# Designing a minibinder against FliS

The target is the flagellar secretion chaperone FliS, from Gammaproteobacteria.

Target sequence: MTTNQTMTSDVKAPILQEYNRNPDTESKLADNPSKTILLLLQGVVDKGNLAKVCHQSNALVEKGFHLGRMTTILDALRDRLSMSENTPLAYDLDELYRYADKSIQEAVFEKDCFYLDSAIEILTEVRDAWLEMMHQTGQLADNG

Starting binder sequence: MASLEELIARLRFILQNGDDPKDVEEVMSALQALPKEAKNRRDRIRALIYIYFIEINLEEKKKKKKD

Folding the sequences together gives this model.
């Protein structure tokens, strides 16, 4: 059975399902929004790294698939950011997300990895800062 | 003025030990200046994310108190 290979549908489903699947589950995730944002940030960085491997291997269809997943995850990050009551902060952070999104779009047909590297670097810096705060505030479980 | 590291240490202490509203407000006010003082993109991102992180956690505390 061949599944429909619409990049948008397949990429969005896991993340959107988790947020919209069940009101009780969504409420419990809202009780730990720090973990939710970490998962999104880890995901977008992981997809960026996968896209780069695909680019270097000349697997351009797979590269495009991972870039599409990055865009979907980034949209989710921007949606959560738009809920912030701190409008100046949200604007400044969204500017970084918009720059990353533009870099992802430019990376689609790029021969080198300049735009892809730029997106990965920004999103990695965001993920690292978020992870650092979760660690320093004791919100990460130690998996020893 | 207070450095990023000093503000993070104060925030860690507040989040772990107490949430005196004056102390929180003072630290948050000082944090708002940090993105402008950043000397590179990484430090600006760190400052912005620290502010965002703390605001989310403070909103969670308010939400649970109102419960």
């Amino acid at each position: 059975m061949t599944t429909n290979q619409t990049m948008t549908s397949d990429v969005k489903a896991p993340i959107l399902q988790e947020y919209n699947r069940n009101p009780d589950t969504e409420s419990k995730l809202a009780d730990n929004p720090s973990k939710t944002i970490l998962l999104l940030l880890q995901g977008v960085v992981d997809k960026g790294n996968l896209a780069k491997v695909c680019h270097q291997s000349n697997a351009l269809v797979e590269k495009g698939f991972h870039l599409g997943r990055m865009t979907t995850i980034l949209d989710a990050l921007r949606d959560r950011l738009s809920m912030s009551e701190n409008t100046p902060l949200a604007y400044d952070l969204d500017e970084l997300y918009r720059y990353a999104d533009k870099s992802i779009q430019e990376a689609v047909f790029e021969k080198d990895c300049f735009y892809l590297d730029s997106a990965i670097e920004i999103l990695t810096e965001v993920r690292d800062a978020w992870l650092e705060m979760m660690h320093q505030t004791g919100q990460l479980a130690d998996n020893g | 003025m207070a450095s990023l590291e000093e503000l993070i240490a104060r925030l860690r202490f507040i989040l772990q030990n107490g949430d005196d509203p004056k102390d929180v407000e003072e630290v948050m006010s000082a944090l708002q200046a940090l993105p402008k003082e950043a000397k590179n993109r990484r430090d600006r991102i760190r400052a912005l994310i620290y502010i965002y992180f703390i605001e989310i956690n403070l909103e969670e505390k308010k939400k649970k108190k109102k419960d």

Every structure here is computed rather than measured, as is the interface score behind each outcome.

## K62R

Q: The binder's K62, on helix 3, makes no lasting contact with FliS. What does arginine do here?

A: The mutant is level with the starting design in the prediction, so the start remains the running best. R62 also stays clear of the target, and trading one positive side chain for another probably leaves the interface undisturbed.

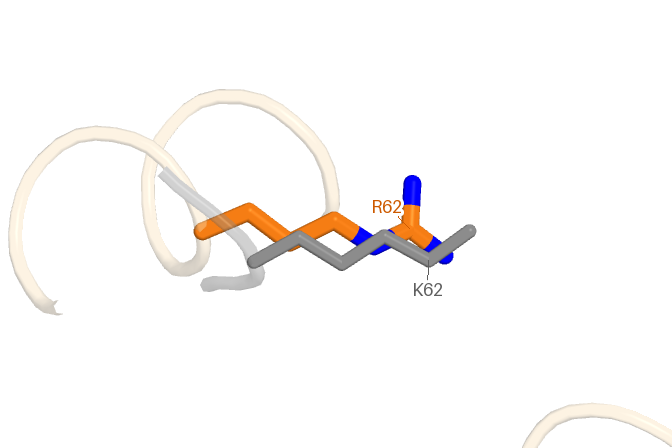
K62R, with no target residue near enough to draw; close-ups show old side chains in gray, new ones in orange and target residues in blue. These views use one predicted model apiece and draw its polar contacts as dashes; the text counts only contacts that most of the models share.

## R41K, I45V and Y50D

Q: On binder helix 3, R41 forms salt bridges with target E121 and E125 and touches I122. I45 rests against target L96, E125 and V126, while Y50 meets A129 and M133 and hydrogen-bonds to E132. How do lysine, valine and aspartate compare?

A: They come out behind in the prediction. K41 only grazes target Y99, V45 loses E125, and D50 keeps just M133. Binder R46 also loses its salt bridge to target E132. Weaker pairing with these glutamates may be the cost, but no single substitution can be blamed.

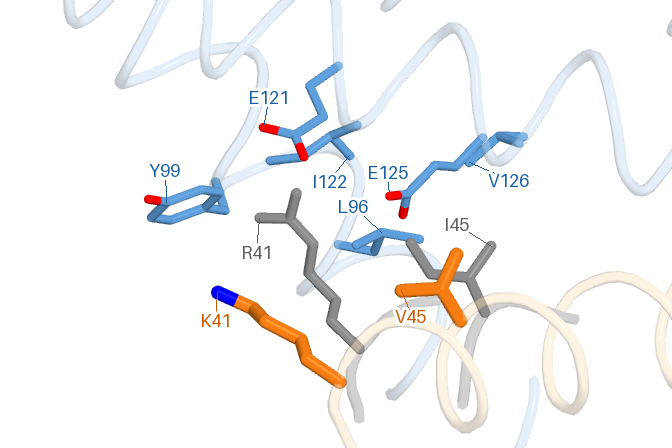
I45V and R41K beside target L96, Y99, E121, I122, E125 and V126.

## I49L, Y52F and N57Q

Q: Binder I49 sits among target L93, V126, A129 and W130, and Y52 among I37, L81, L89, L93 and W130. N57 hydrogen-bonds to target S34 and Q139. Do close chemical relatives change anything?

A: By the score, hardly at all. L49 and F52 keep their predecessors' partners, F52 adds target S84, and Q57 holds S34 but loses Q139. The preserved hydrophobic packing probably explains the tie.

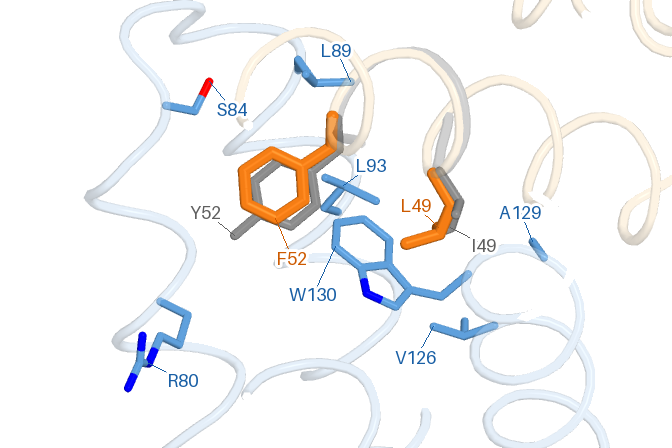
Y52F and I49L with target S84, L89, L93, V126, A129 and W130.

## R46T, Y50F and F53Y

Q: Binder R46 touches target A129 and pairs with E132, to which Y50 donates a hydrogen bond. F53 lies against target W130, M133, M134 and T137. What follows from shortening the arginine and moving a hydroxyl between the rings?

A: The mutant is predicted to impair binding. The pose shifts, T46 only brushes target A129, and F50 touches E132 without a hydrogen bond. Y53 bonds to target Q139 but leaves W130 and M134. Losing both polar links to E132 could contribute, though the shift makes causes hard to separate.

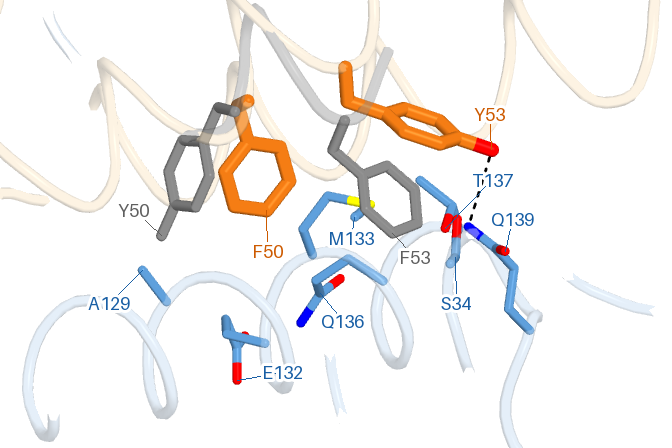
F53Y and Y50F near target A129, E132, M133, Q136, T137 and Q139.

## E55K

Q: Binder E55 hydrogen-bonds to N86 of the target. Does reversing its charge matter?

A: Predicted binding is essentially unchanged. K55 gives up that bond and leans on target L89, while binder I56 loses W130. The N86 bond appears dispensable, as exposed hydrogen bonds competing with water often are.

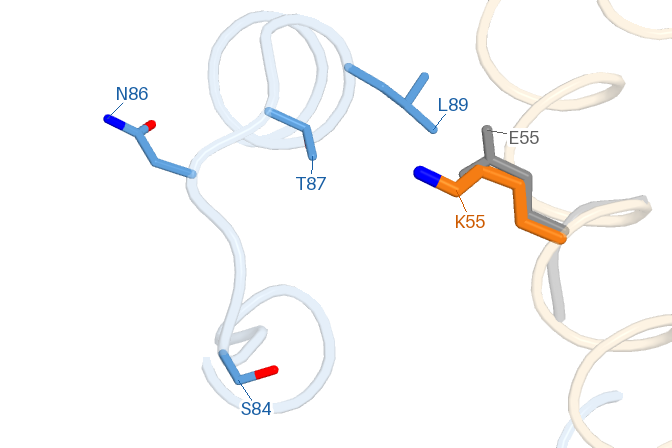
E55K beside target S84, N86, T87 and L89.

## L48M

Q: Binder L48 contacts target L89, D92 and L93. How does flexible methionine fare in place of branched leucine?

A: The two are on a par by the score. M48 reaches the same residues, although binder Y52 loses target L89. This site seems to accept either hydrophobic shape.

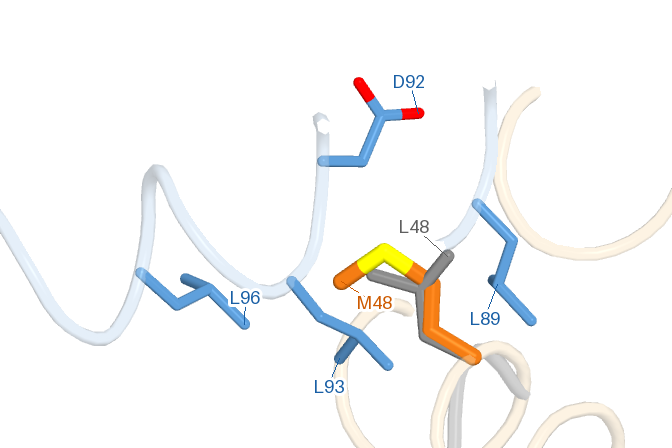
L48M with target L89, D92, L93 and L96.

## R44I, I56W and E59K

Q: Binder R44 forms a salt bridge with target E95, I56 touches P33 and W130, and E59 sits near the like-charged E85. What do isoleucine, tryptophan and lysine do together?

A: They come out far behind in the prediction. The model cannot place the binder reliably, so there are no new contacts to read. Removing a salt bridge or crowding position 56 might outweigh any relief of repulsion at 59, but that is conjecture.

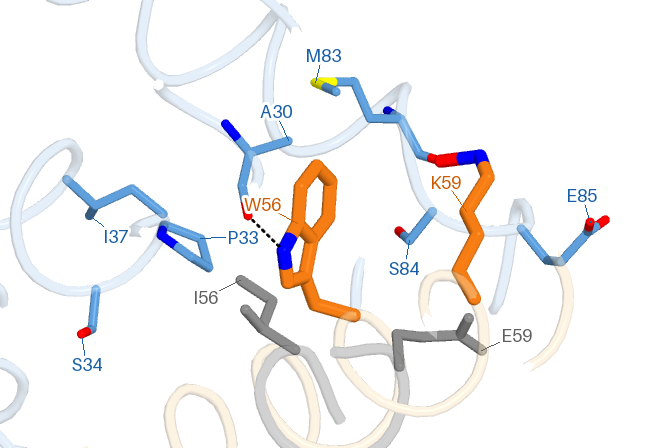
I56W and E59K near target P33, S34, I37, M83, S84 and E85.

## K64E

Q: K64, near the binder's C-terminus, has no regular partner on FliS. What does a negative charge do there?

A: It leaves the prediction about where it was. E64 finds no partner either, so its charge probably has little to act on.

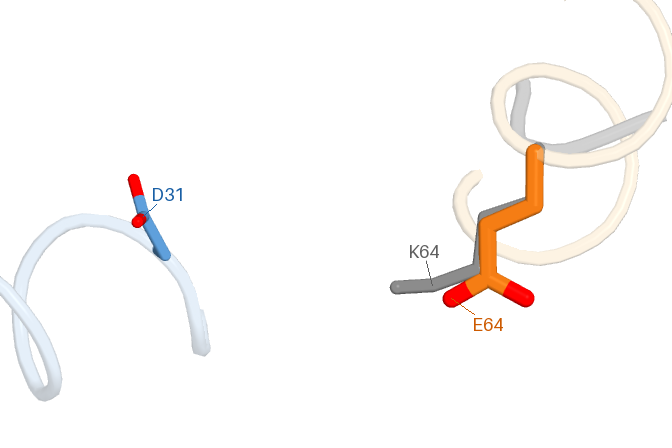
K64E with target D31.

## F53A, I56H and K64H

Q: Binder F53 covers target W130, M133, M134 and T137, I56 meets P33 and W130, and K64 is free of the target. What happens with alanine and two histidines?

A: The mutant ties with the running best by the score. A53 keeps only target M133, H56 skims S84, and H64 stays free. The pose shifts, and on binder helix 1, R12 gains a salt bridge to target E132 while L15 reaches M133. These gains may offset the missing ring.

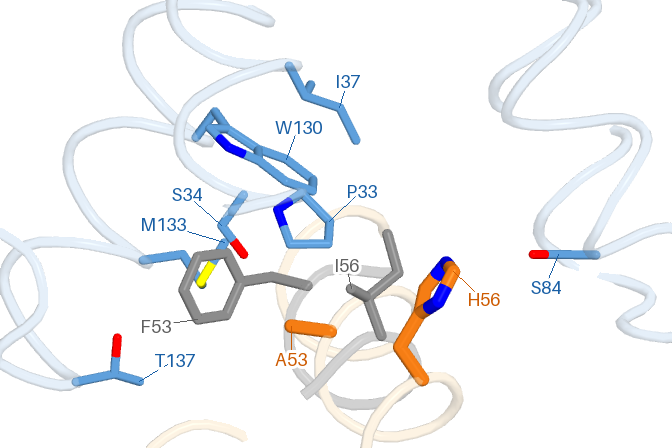
F53A and I56H among target P33, S34, I37, S84, W130, M133 and T137.

## R12T, I45W and E60L

Q: Binder R12 hydrogen-bonds to target Q136, I45 fits against L96, E125 and V126, and E60 touches P33. How do threonine, tryptophan and leucine perform?

A: This mutant is inferior by the score. T12 meets target T137 instead of Q136, and L60 retains P33. W45 touches target L96 and I122 but leaves E125 and V126, while neighboring binder R41 loses E121 and I122. Tryptophan may be too bulky here, though it is not tested alone.

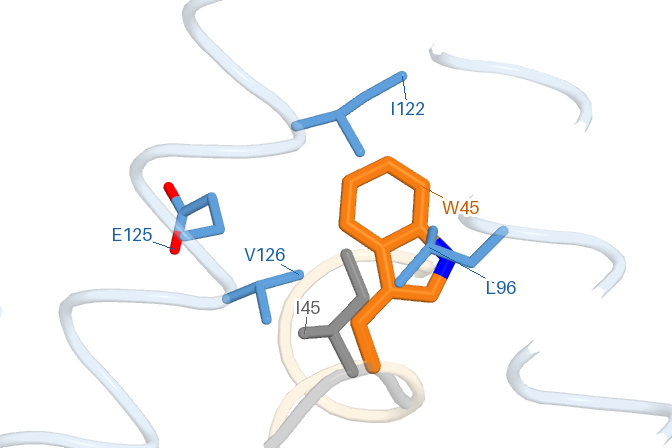
I45W against target L96, I122, E125 and V126.

## Y52M, F53M and K63E

Q: The binder's Y52 and F53 both touch target W130 and the hydrophobic surface around it, while K63 has no stable contact. What is the effect of two methionines and a glutamate?

A: They are predicted to impair binding severely, and no dependable arrangement of the complex emerges. Flexible chains may fit poorly where the adjacent rings sat, but the substitutions cannot be judged separately.

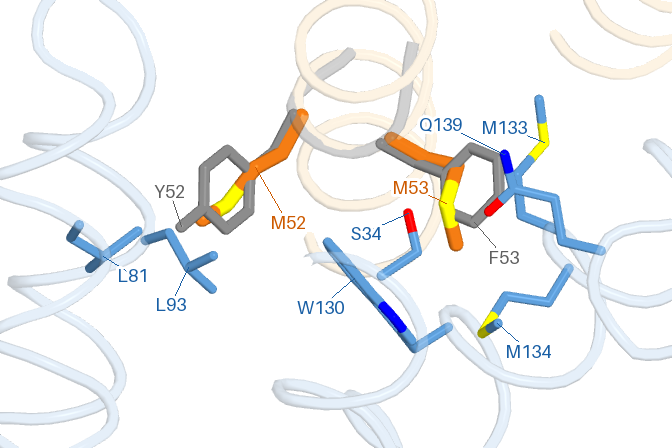
Y52M and F53M with target L81, L93, W130, M133 and M134.

## R41L, R42G and E55D

Q: Binder R41 pairs with target E121 and E125, R42 grazes E125, and E55 bonds to N86. Where do leucine, glycine and aspartate leave the design?

A: Behind the running best in the prediction. L41 makes only faint contact with target L96, G42 with E125, and D55 with S84 and N86. The lost salt bridges may combine with glycine's tendency to destabilize helices, but neither effect is isolated.

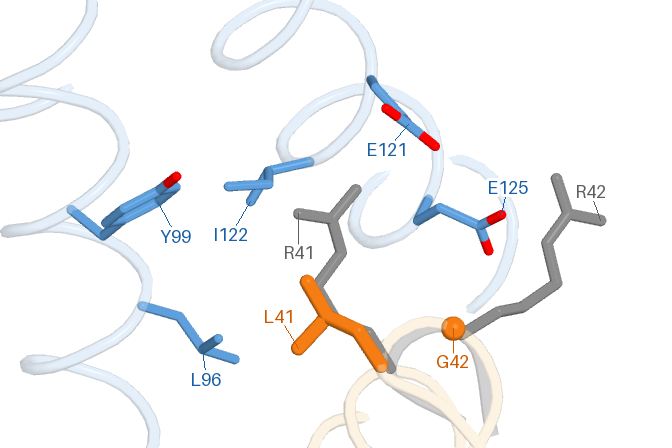
R41L and R42G near target L96, Y99, E121, I122 and E125.

## I45V

Q: Binder I45 touches target L96, E125 and V126. What does valine do on its own?

A: It makes no appreciable difference to the score. V45 keeps the same partners despite having one carbon fewer. The earlier setback with R41K and Y50D therefore probably comes from those substitutions or from the combination.

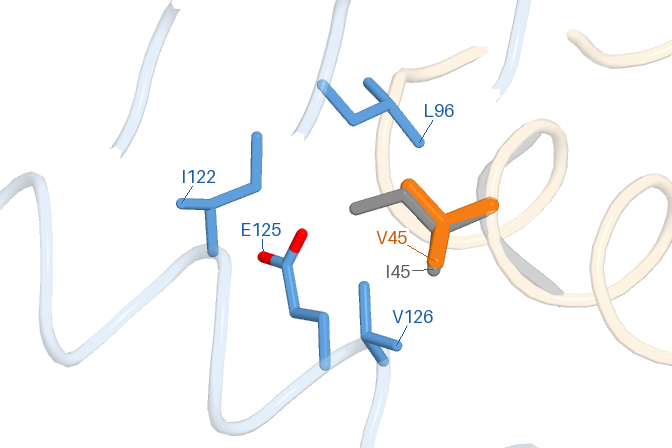
I45V with target L96, I122, E125 and V126.

## R41I, Y52F and N57Y

Q: Binder R41 pairs with target E121 and E125, Y52 fills the patch by L93 and W130, and N57 bonds to S34 and Q139. How does a more hydrophobic trio compare?

A: It draws level in the prediction. I41 only brushes target L96, F52 keeps the patch and adds S84, and Y57 lies against T137 and Q139. R41's salt bridges are thus not essential in this combination, perhaps because the new packing compensates.

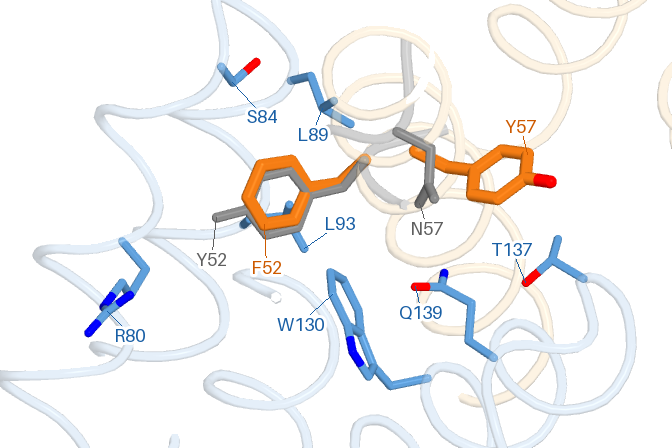
Y52F and N57Y with target S84, L89, L93, W130, T137 and Q139.

## R46N, Y52L and F53I

Q: Binder R46 pairs with target E132, and Y52 and F53 both lie against W130. What comes of asparagine and two branched hydrophobic residues?

A: The mutant is far inferior by the score, and its position on FliS is too uncertain to interpret. As with the methionines, both rings are replaced at once. This suggests that hydrophobicity alone is insufficient for the pair, although R46N may contribute.

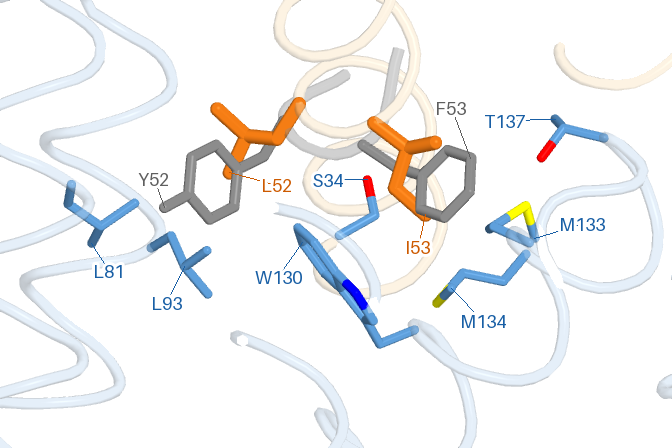
F53I and Y52L among target L81, L93, W130, M133, M134 and T137.

## P35V, Y52A and E55N

Q: P35, on binder helix 2, has no persistent target contact. Y52 touches target I37, L81, L89, L93 and W130, and E55 bonds to N86. What do valine, alanine and asparagine bring?

A: They are predicted to improve binding, and all three carry forward in a new running best. V35 lightly touches target L89 and D92, A52 keeps only W130, and N55 grazes S84 and T87. Binder I49 gains M133 and F53 gains Q139, while I49 loses V126 and L48 loses L93.

The contacts do not readily explain the gain. Alanine might let helix 3 settle differently, or replacing proline might help helix 2, but no substitution can take the credit alone.

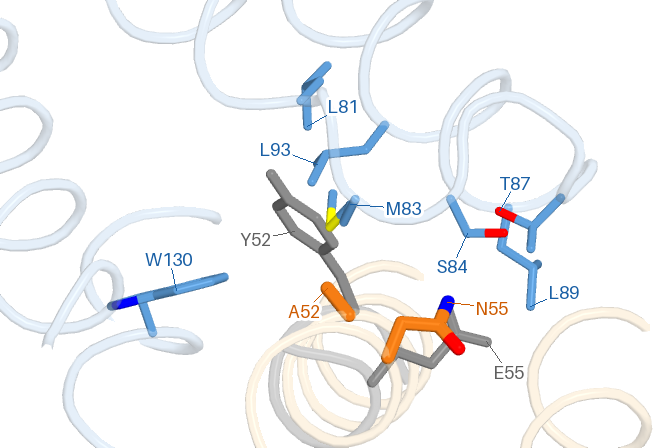
Y52A and E55N near target L81, S84, T87, L89, L93 and W130.

## I45A

Q: In the new running best, binder I45 still meets target L96, E125 and V126. What happens when it shrinks to alanine?

A: The design falls behind in the prediction, so I45 stays. A45 only skims target L96 and A129, binder A52 loses W130, and N57 loses its bond to S34. Since valine was tolerated earlier, alanine is probably just too short to fill this site.

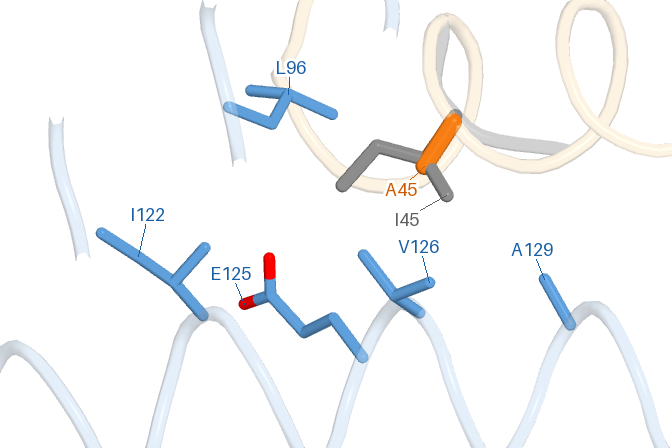
I45A beside target L96, I122, E125, V126 and A129.

## I49V

Q: Binder I49 now touches target L93, A129, W130 and M133. How does valine compare?

A: It is superior by the score, and I49V joins the running best. V49 retains target A129, W130 and M133 and lets go of L93. No contact is gained, so the reason is uncertain. Leucine, as large as isoleucine, was part of an earlier tie, and a smaller side chain may simply sit more easily against this surface.

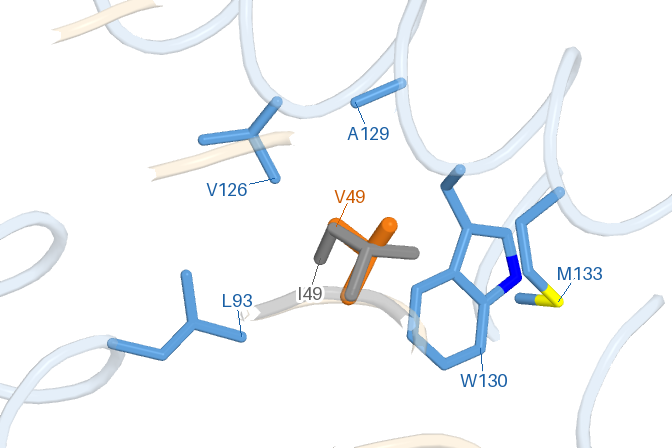
I49V with target L93, V126, A129, W130 and M133.

## A33E, R46S and L48M

Q: A33, on binder helix 2, makes no consistent target contact, R46 pairs with target E132, and L48 now touches only D92. What do glutamate, serine and methionine change?

A: Predicted binding holds about steady, and the running best is retained. E33 stays off the target, S46 gives up the salt bridge and just reaches A129, and M48 adds L93 and L96. The added packing may balance the lost charge pair.

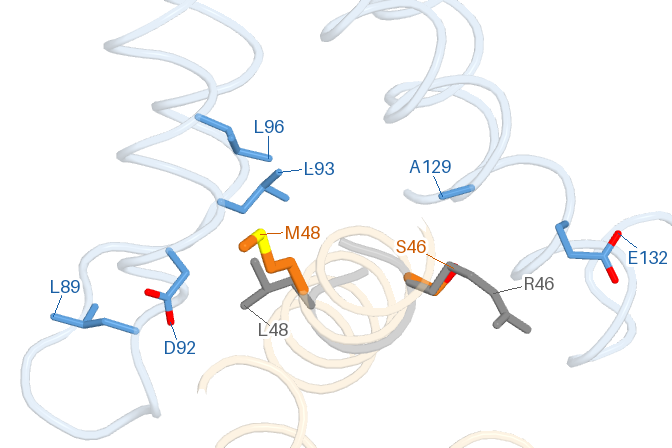
L48M and R46S near target L89, D92, L93, L96, A129 and E132.

## What FliS wants from a binder

The best design overall carries P35V, I49V, Y52A and E55N, and it comes out far ahead of the start, with a confidently predicted interface.

Final binder sequence: MASLEELIARLRFILQNGDDPKDVEEVMSALQALVKEAKNRRDRIRALVYIAFININLEEKKKKKKD

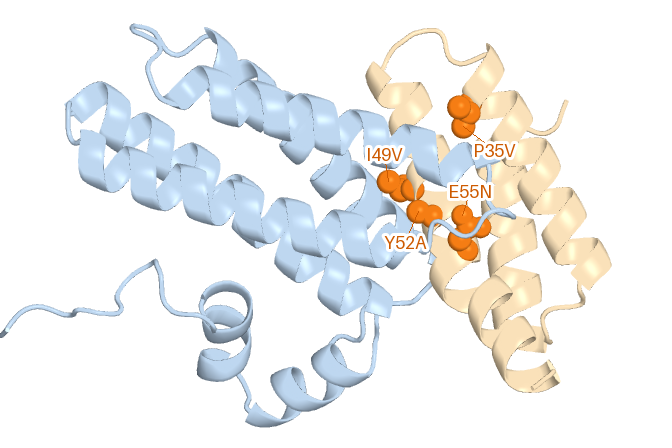
The final complex, with the target in pale blue, the binder in pale orange and side chains that differ from the start as orange spheres.

The predictions favor a hydrophobic face on binder helix 3 with closely matched side-chain sizes. Position 45 suits isoleucine or valine against target L96 and V126. Position 49 does best with valine against A129, W130 and M133, and 48 accepts leucine or methionine. The best design pairs a small A52, by target W130, with an aromatic F53 over M133 and T137, though A52's benefit is seen only alongside V35 and N55. Binder helices 1 and 2 add contacts with target Q136, T137 and L89.

Around that face, binder R41, R44 and R46 complement the target's acidic D92, E95, E121, E125 and E132. R41 and R46 can each be replaced without penalty in some combinations, while R44 and Y50 are replaced only in mutants that fall behind, so keeping those two is prudent. The tested changes at binder positions 62 and 64 matter little.

The predictions argue against alanine at 45. Less firmly, because the evidence comes from combined substitutions, they discourage tryptophan at 45 or 56, glycine at 42, and putting methionines or branched hydrophobic residues at both 52 and 53.